# Fitting a minibinder to a DUF995 protein

The starting design is a 93-residue minibinder that lays its first helix across strands and loops of its target, a DUF995 domain-containing protein from the Rhizobium/Agrobacterium group. A second helix and a loop touch the target nearby.

Target sequence: MKIHPFIFVIATFLFGGMATADNLPQQAVKLTSQEVVAIYSGKTIEWRRSRAVFSPDGTFLLVGKNDESVASGTWSVRENELCTSYELMDLKGSSTKKGKDCWAWYREGKKYWTLWNGDEDKGGGYYDDELGKLSKGDQVTAIYQELMKSN

Starting design: NDDDDDGDEMYVFLSQASLERLVDLLDSDPIAGQRYLNSLLAARGVDQPVEPSEDVEETEEEYIIPGVRDLNDPDAPPLTAYLDYYGTVRITR

This is the structural model for those sequences.
């Protein structure tokens, strides 16, 4: 059981407590497509509820951390966007859904930001921690195959 | 009752990235998470009209979000949304 009651520490940038929606520096630039491919190809991403692998051949596989869902599909890069197109399977309910997602990548110096699905003003803005979720190697395919065999 | 559409359940399907963003926000900034959830639900004719609250609960299997309103029938009793682990939101009652 996990309880997430309340964790919030605010360090405001200005006295007076102003919240600003501008969390992308004006000097940030779009990554090139080659830079985005290098970020993802051959790597596993760790999200809160799932892990996914971006294989060099363009295959996208995902497994849920509770072992009850999987997804398969493709990934591609156009300009500064990584996009996935996939089919997710709920292994217990035997249902499927299709999904598509894109992340637009920006950087300033050594700091990186992503905009997920173009949702800049919908409560989240730019994420600055997405790069740290990626690790080299494939931590997904074997689990995916085992879950598909068991179901 | 086994007819497939008596209209007492509604499903909203989130993409994987929308799900991951939503759960990340619900855990780190619940006010922002509930506003993001509200934008996703409103496109489907429901919303969570009250100010963000601490009534959202997380279990091992799902988030439970009370106080959802059917925008097409505002006189109906409030609904509950159940967000499963992989982005299906079931809205019932």
């Amino acid at each position: 059981m996990k309880i997430h009651p309340f964790i919030f520490v605010i360090a405001t940038f200005l006295f007076g407590g102003m919240a600003t929606a501008d969390n992308l520096p004006q000097q940030a630039v779009k990554l090139t497509s080659q830079e985005v491919v290098a970020i993802y190809s051959g790597k596993t991403i760790e999200w809160r509820r799932s892990r996914a692998v971006f294989s060099p051949d363009g295959t996208f596989l995902l497994v849920g951390k509770n072992d009850e869902s999987v997804a398969s599909g493709t990934w591609s890069v156009r300009e500064n966007e990584l996009c996935t197109s996939y089919e997710l399977m709920d292994l217990k309910g035997s249902s499927t859904k299709k999904g598509k997602d894109c992340w637009a990548w920006y950087r300033e110096g050594k700091k990186y930001w992503t905009l997920w699905n173009g949702d800049e003003d919908k409560g989240g803005g730019y994420y600055d921690d997405e790069l740290g979720k990626l690790s080299k190697g494939d931590q997904v395919t074997a689990i995916y195959q085992e879950l598909m065999k068991s179901n | 009752n086994d007819d497939d559409d008596d209209g007492d359940e509604m499903y909203v399907f989130l993409s994987q990235a929308s799900l991951e963003r939503l759960v990340d926000l619900l855990d780190s900034d619940p006010i922002a998470g509930q506003r993001y959830l509200n934008s996703l639900l409103a496109a489907r004719g429901v919303d969570q009209p009250v100010e963000p609250s601490e009534d959202v609960e997380e279990t091992e299997e799902e988030y439970i979000i009370p106080g959802v309103r059917d925008l097409n029938d505002p006189d109906a009793p409030p609904l509950t949304a159940y967000l499963d682990y992989y982005g299906t939101v079931r809205i019932t009652r």

All structures and effects described here are unverified predictions from a structural model, not measurements. Every substitution is made in the binder, and each design is built on and compared with the best design so far.

## The binder's loop and first helix

Would one anticipate weaker binding from changing tyrosine 86 to phenylalanine? No, comparable binding is predicted. In this binder loop, tyrosine hydrogen-bonds to the target's Asn66 and lies against Glu68 and Ser69. Phenylalanine lacks the hydroxyl and, in a shifted pose, rests against the target's Leu88, Met89, Asp90, Thr96 and Lys97, keeping a backbone hydrogen bond to Lys97. The trade seems even, and the starting design stays.

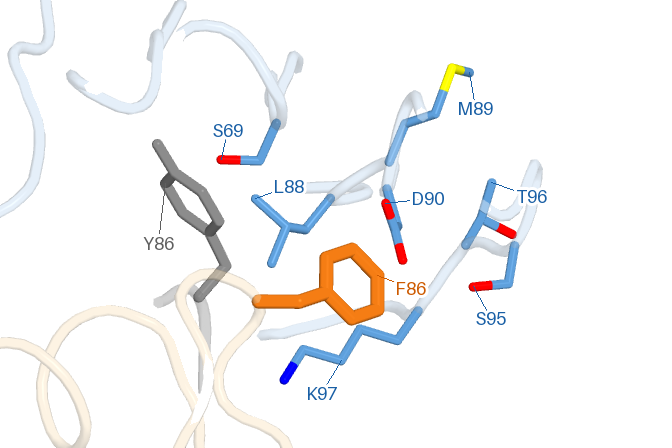
Tyrosine 86 to phenylalanine near the target's Leu88, Asp90 and Lys97, with the old side chain gray, the new one orange and target residues blue. Only one of the repeated predictions is pictured each time, with dashes for its possible hydrogen bonds; the text counts only contacts that most of the models share.

Would changing glutamate 20 to lysine hurt the binder's grip? Yes, it is predicted to weaken it greatly, and no reliable pose emerges. From the first helix, Glu20 lies against the target's Trp47 and Arg49 and hydrogen-bonds to Ser50 and the backbone of Arg48, Arg49 and Ser50. A carboxylate can accept bonds from backbone NH groups, which lysine's positive amine cannot.

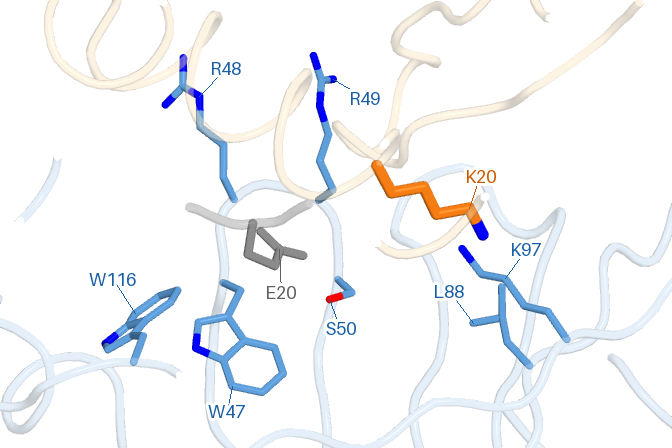
Glutamate 20 to lysine, overlaid on the earlier pose, beside the target's Trp47, Arg48, Arg49 and Ser50.

What does changing alanine 17 to leucine together with glutamate 20 to isoleucine do? It severely impairs predicted binding, leaving the binder's placement uncertain. Ala17, also in the first helix, nestles against the target's Asp101, Trp103 and Trp116, with a backbone hydrogen bond to Asp101. Leucine may crowd that spot, while isoleucine cannot make Glu20's side-chain hydrogen bonds. Either or both could be responsible.

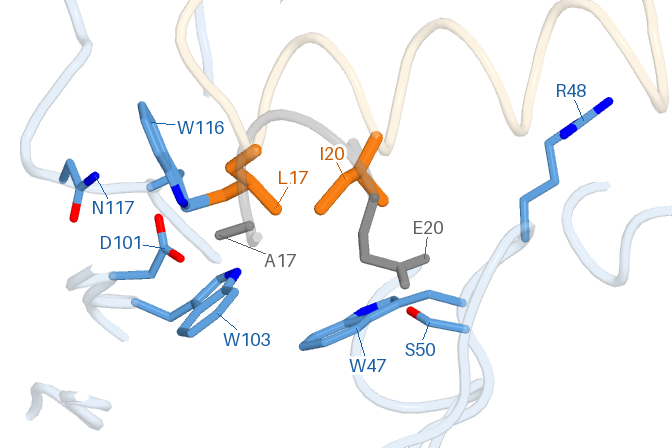
Alanine 17 to leucine and glutamate 20 to isoleucine, with the target's Trp47, Ser50, Asp101, Trp103 and Trp116.

Is binding enhanced by changing leucine 25 to isoleucine? No, predicted binding is essentially unaltered. This first-helix leucine only grazes the target's Tyr127, and isoleucine makes fuller contact with it. The position seems to tolerate either hydrophobic shape, and leucine stays.

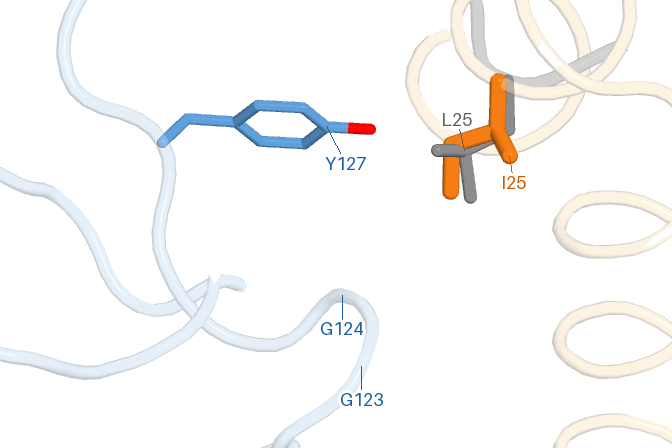
Leucine 25 to isoleucine near the target's Gly123, Gly124 and Tyr127.

Should changing glutamate 20 to aspartate be avoided? Yes, predicted binding drops sharply, and the model cannot place the binder with confidence. Aspartate keeps the charge but is one carbon shorter, so it probably cannot reach the target's backbone from Arg48 to Ser50. Taken with the lysine result, this suggests that both length and charge matter.

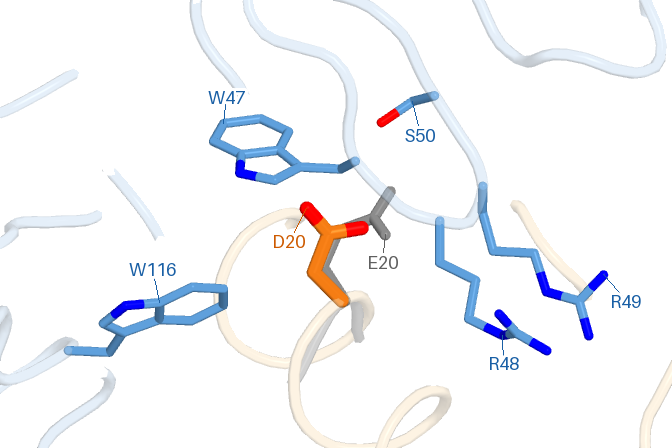
Glutamate 20 to aspartate, overlaid on the earlier pose, beside the target's Arg48, Arg49 and Ser50.

Should changing alanine 17 to glutamate go into an affinity-maturation round? No, it is predicted to undermine binding badly, with no dependable pose. A larger, negative side chain would have to fit between the target's Trp103 and Trp116 and next to the negative Asp101. Crowding and repulsion are both plausible causes.

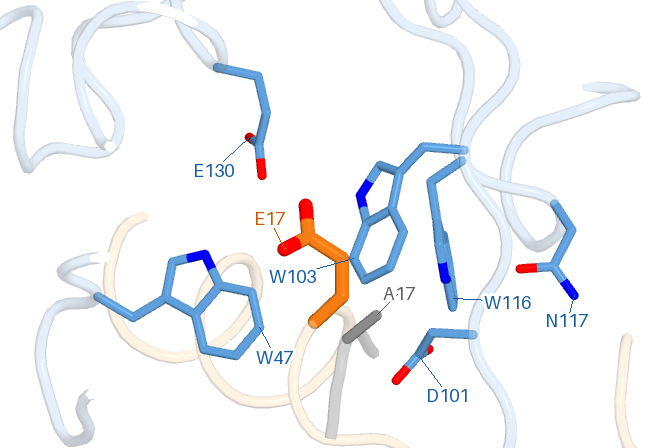
Alanine 17 to glutamate among the target's Asp101, Trp103 and Trp116.

## The strands and both ends of the first helix

Would one anticipate weaker binding from changing leucine 14 to isoleucine? Yes, weaker binding is predicted. In the binder's first strand, Leu14 makes a backbone hydrogen bond to the target's Lys97, which isoleucine merely brushes. The pose shifts, and the binder's Gln16 loses its hydrogen bond to the target's Ser50. Branching closer to the backbone may disturb how this segment sits.

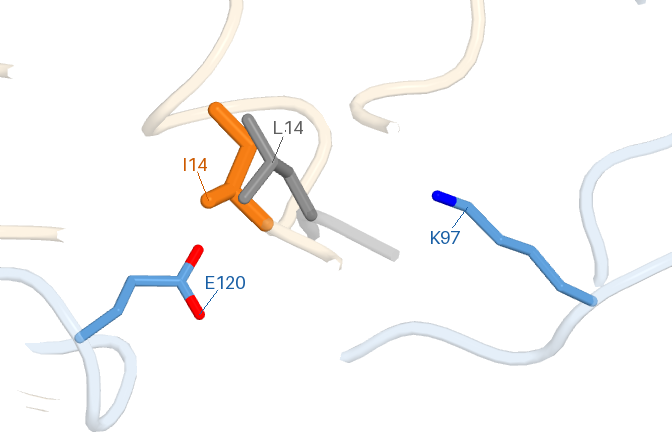
Leucine 14 to isoleucine near the target's Lys97 and Glu120.

Would changing aspartate 27 to leucine hurt the grip? Yes, much weaker binding is predicted, and no trustworthy pose is found. Farther along the first helix, Asp27 lies against the target's Arg48 and forms a salt bridge with it. Leucine is similar in shape but uncharged, so the lost bridge is the likely cause.

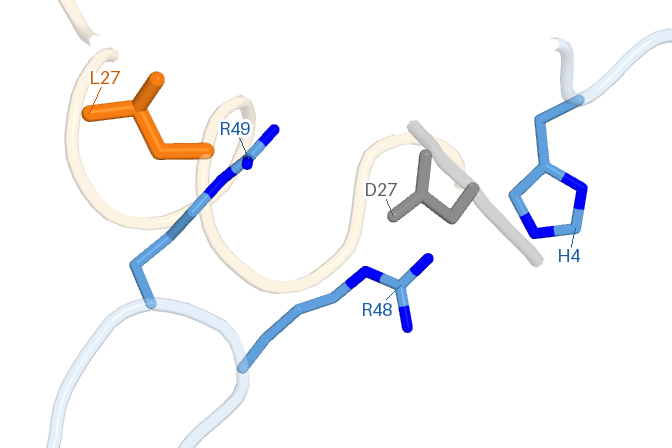
Aspartate 27 to leucine, overlaid on the earlier pose, near the target's Arg48 and Arg49.

What does changing glycine 87 to serine do? It impairs predicted binding. The glycine, in the binder's fifth strand, has only glancing contact with the target's Lys97. Serine gains a backbone hydrogen bond to that residue, but the pose shifts. The contacts do not explain the loss, though glycine does allow backbone angles that serine finds costly.

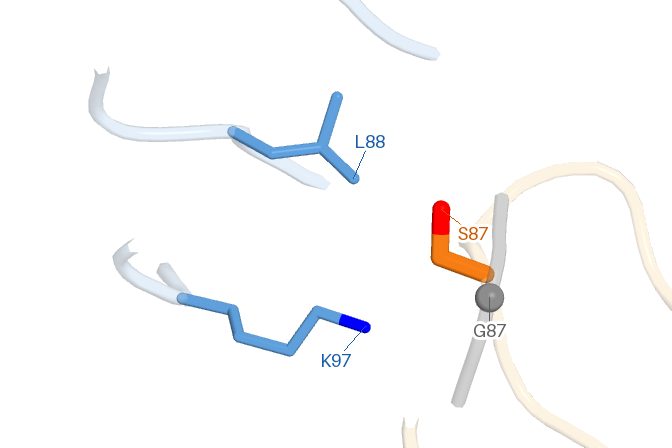
Glycine 87 to serine near the target's Leu88 and Lys97.

Is binding enhanced by changing glutamine 16 to valine? No, predicted binding is about the same. At the start of the first helix, both residues touch the target's Trp47, Leu62 and Tyr86 and make a backbone hydrogen bond to that tyrosine. Valine gives up glutamine's hydrogen bond to the target's Ser50, which therefore seems dispensable in this largely hydrophobic spot. Glutamine stays.

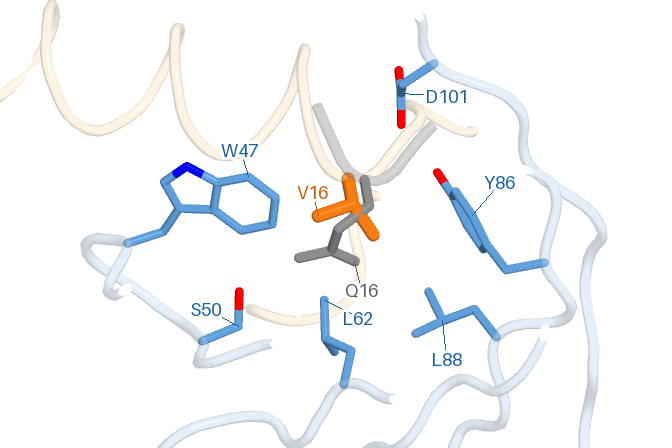
Glutamine 16 to valine, with the target's Trp47, Ser50, Leu62 and Tyr86.

Should changing aspartate 27 to methionine be avoided? Yes, predicted binding falls steeply, and the pose becomes uncertain. Methionine is longer and more flexible than leucine, but it too cannot form a salt bridge with the target's Arg48. Both results point to a need for negative charge here.

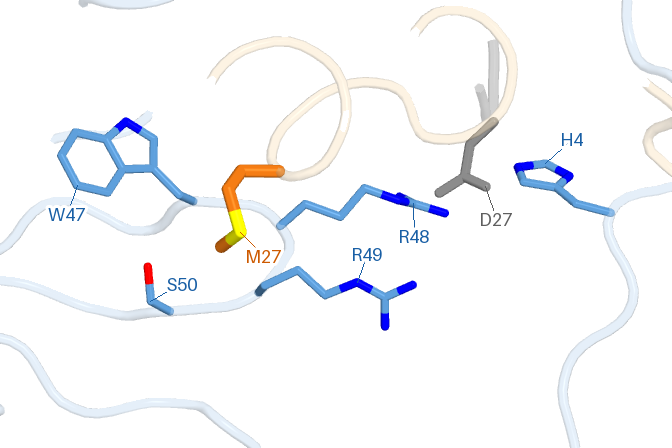
Aspartate 27 to methionine, overlaid on the earlier pose, near the target's Trp47, Arg48 and Arg49.

## Behind the interface and along the loop

Should changing alanine 32 to valine together with tyrosine 86 to phenylalanine go into affinity maturation? Yes, the pair is predicted to boost binding, and both are carried forward. Position 32, in the second helix, has no steady target contact before or after. Phe86 loses tyrosine's hydrogen bonds to the target's Asn66 and Lys97 and lies against Glu68, Ser69 and Asp90, while the binder's Tyr85 loses contact with Asn66. Phenylalanine alone was neutral, so valine probably contributes, by itself or in combination, though the contacts do not show how.

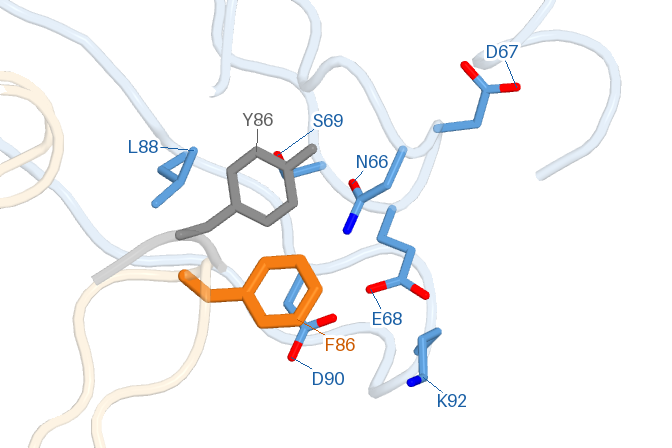
Tyrosine 86 to phenylalanine near the target's Asn66, Glu68, Ser69 and Asp90.

Would one anticipate weaker binding from changing proline 49 to lysine? No, better binding is predicted, and this becomes the best design so far. Neither residue, in the binder's second strand, steadily touches the target, although the binder's Tyr36 gains contact with the target's Gly124. Proline lacks a backbone NH and often fits strands poorly, so the benefit may come through the binder's own fold.

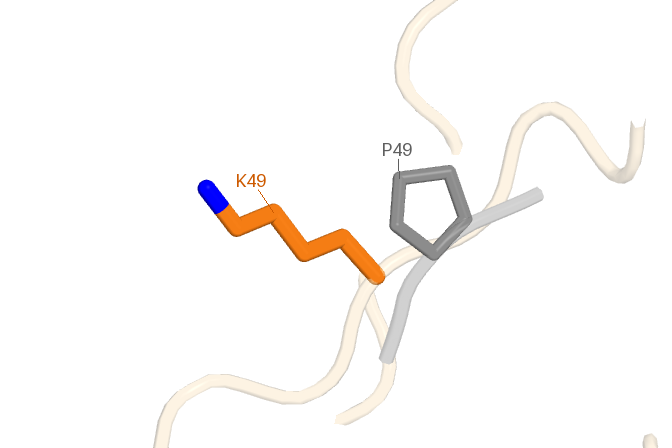
Proline 49 to lysine, with no target residue close enough to be drawn.

Would changing aspartate 27 to glutamate together with phenylalanine 86 to glutamine hurt the grip? Yes, weaker binding is predicted. Glu27 preserves the salt bridge with the target's Arg48. In the best design so far, Phe86 lies against the target's Leu88, Met89, Asp90, Thr96 and Lys97, whereas glutamine keeps only the Asp90 contact and the backbone hydrogen bond to Lys97. Losing the ring's broad contact is a plausible cause, but neither substitution is tested alone.

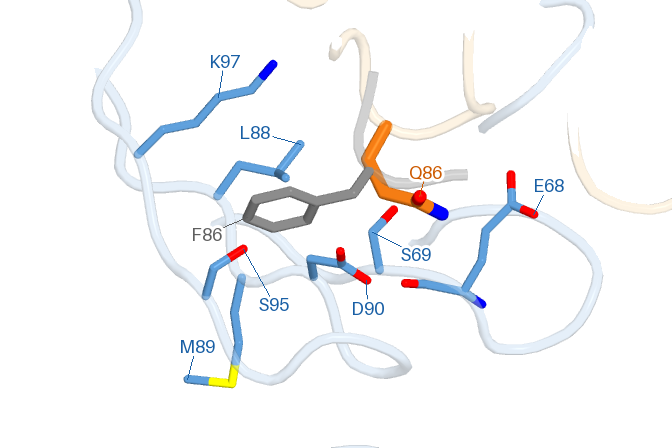
Phenylalanine 86 to glutamine near the target's Leu88, Met89, Asp90 and Lys97.

What does changing tyrosine 85 to aspartate do? It leaves predicted binding about unchanged, so tyrosine stays. This loop tyrosine leans on the target's Arg49. Aspartate forms a salt bridge with that arginine but comes close to the target's negative Glu68, and the two effects may cancel. Elsewhere, the binder's Asp24 gains a hydrogen bond to the target's Tyr127, while its Tyr36 loses contact with Gly124.

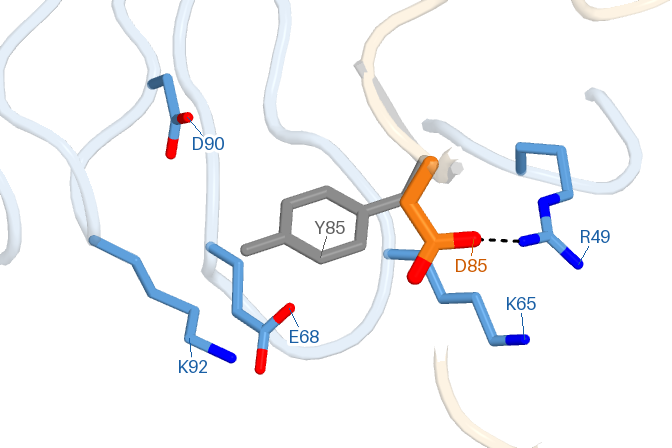
Tyrosine 85 to aspartate near the target's Arg49 and Glu68.

Is binding enhanced by changing tyrosine 85 to lysine? No, predicted binding is diminished. Lysine forms a salt bridge with the target's Glu68 but gives up contact with Arg49. Tyrosine and aspartate both engage that arginine, which suggests it is the more useful partner.

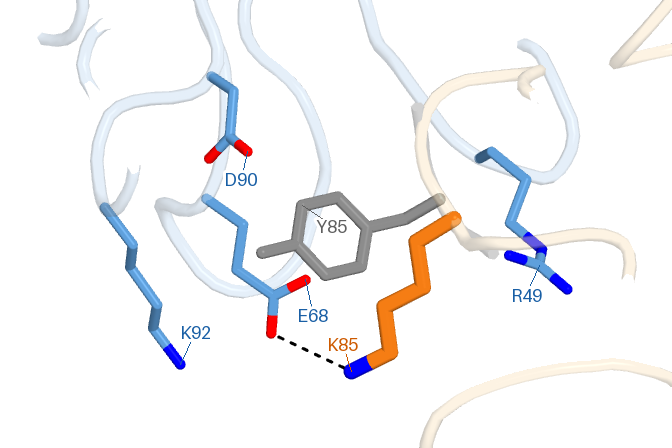
Tyrosine 85 to lysine near the target's Arg49, Glu68 and Asp90.

## The helices against the target's hydrophobic residues

Should changing glutamine 16 to methionine be avoided? No, it boosts predicted binding and is carried forward. Methionine drops the hydrogen bond to the target's Ser50, keeps the contacts with Leu62 and Tyr86, and also reaches Leu88. Valine did not reach Leu88 and was neutral in an earlier design, so hydrophobic length may be what helps. The pose also shifts: the binder's Ser18 and Leu40 meet the target's Trp116 as its Arg21 leaves it, and its Asp24 loses a salt bridge with the target's Arg48.

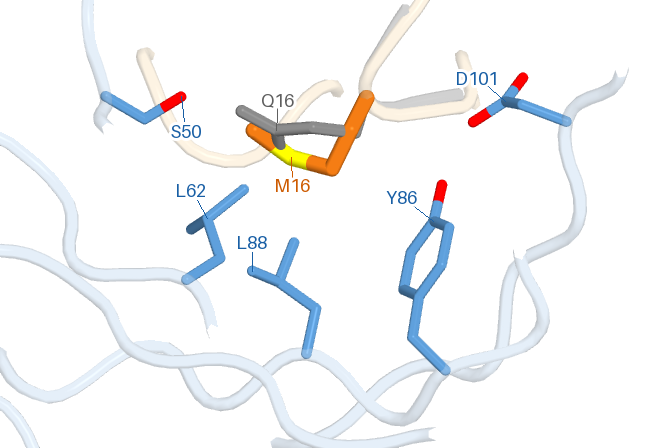
Glutamine 16 to methionine, with the target's Ser50, Leu62, Tyr86 and Leu88.

Should changing tyrosine 36 to glutamine go into affinity maturation? No, it is predicted to undermine binding. From the second helix, tyrosine rests against the target's Asp119, while glutamine only skims Trp116, Gly124 and Tyr127 in a shifted pose. The binder's Asp24 regains its salt bridge with the target's Arg48, but this apparently does not make up for the lost ring.

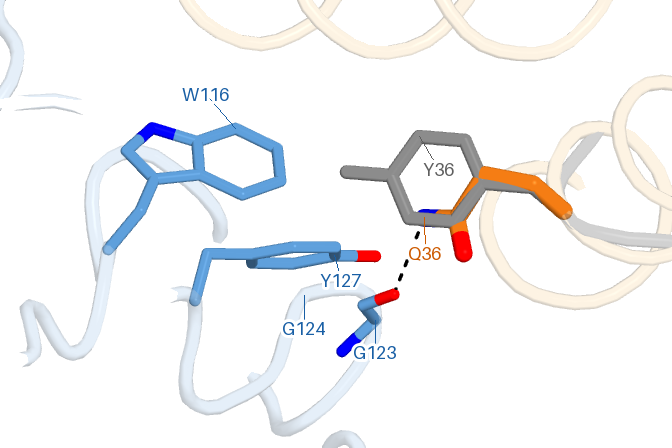
Tyrosine 36 to glutamine, with the old binder overlaid on the new pose, near the target's Trp116, Gly124 and Tyr127.

## What the target wants

The best design overall carries glutamine 16 to methionine, alanine 32 to valine, proline 49 to lysine and tyrosine 86 to phenylalanine. It is predicted to bind far better than the starting design, with a confidently modelled interface.

Final design: NDDDDDGDEMYVFLSMASLERLVDLLDSDPIVGQRYLNSLLAARGVDQKVEPSEDVEETEEEYIIPGVRDLNDPDAPPLTAYLDYFGTVRITR

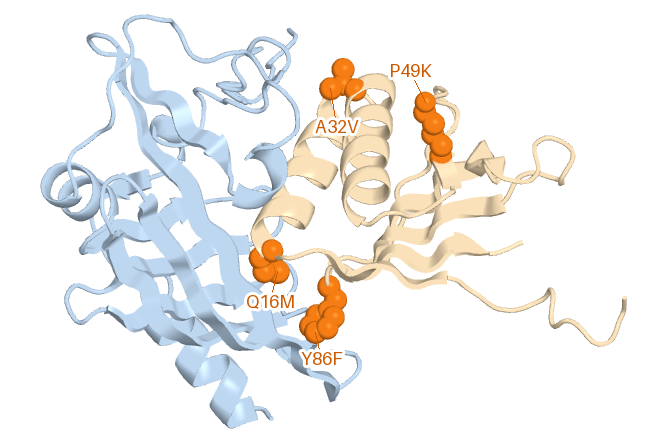
The final complex, with the target pale blue, the binder pale orange and the side chains that differ from the start shown as orange spheres.

The predictions favor an interface carried by the binder's first helix. They call for a long hydrophobic side chain at 16, against the target's Leu62, Tyr86 and Leu88, and a small alanine at 17, against its Asp101, Trp103 and Trp116. They also favor glutamate at 20, to reach the target's backbone from Arg48 to Ser50, and an acidic residue at 27, to pair with its Arg48.

Around that helix, they favor aromatic rings at binder positions 36 and 86, and tyrosine or aspartate at 85 to engage the target's Arg49. Away from the interface, they favor Lys49 in the binder, and Val32 as tested alongside Phe86.

They argue most strongly against a large or acidic residue at 17, a shorter or positive one at 20, and a hydrophobic one at 27. Less strongly, they disfavor isoleucine at 14, glutamine at 36, lysine at 85 and serine at 87.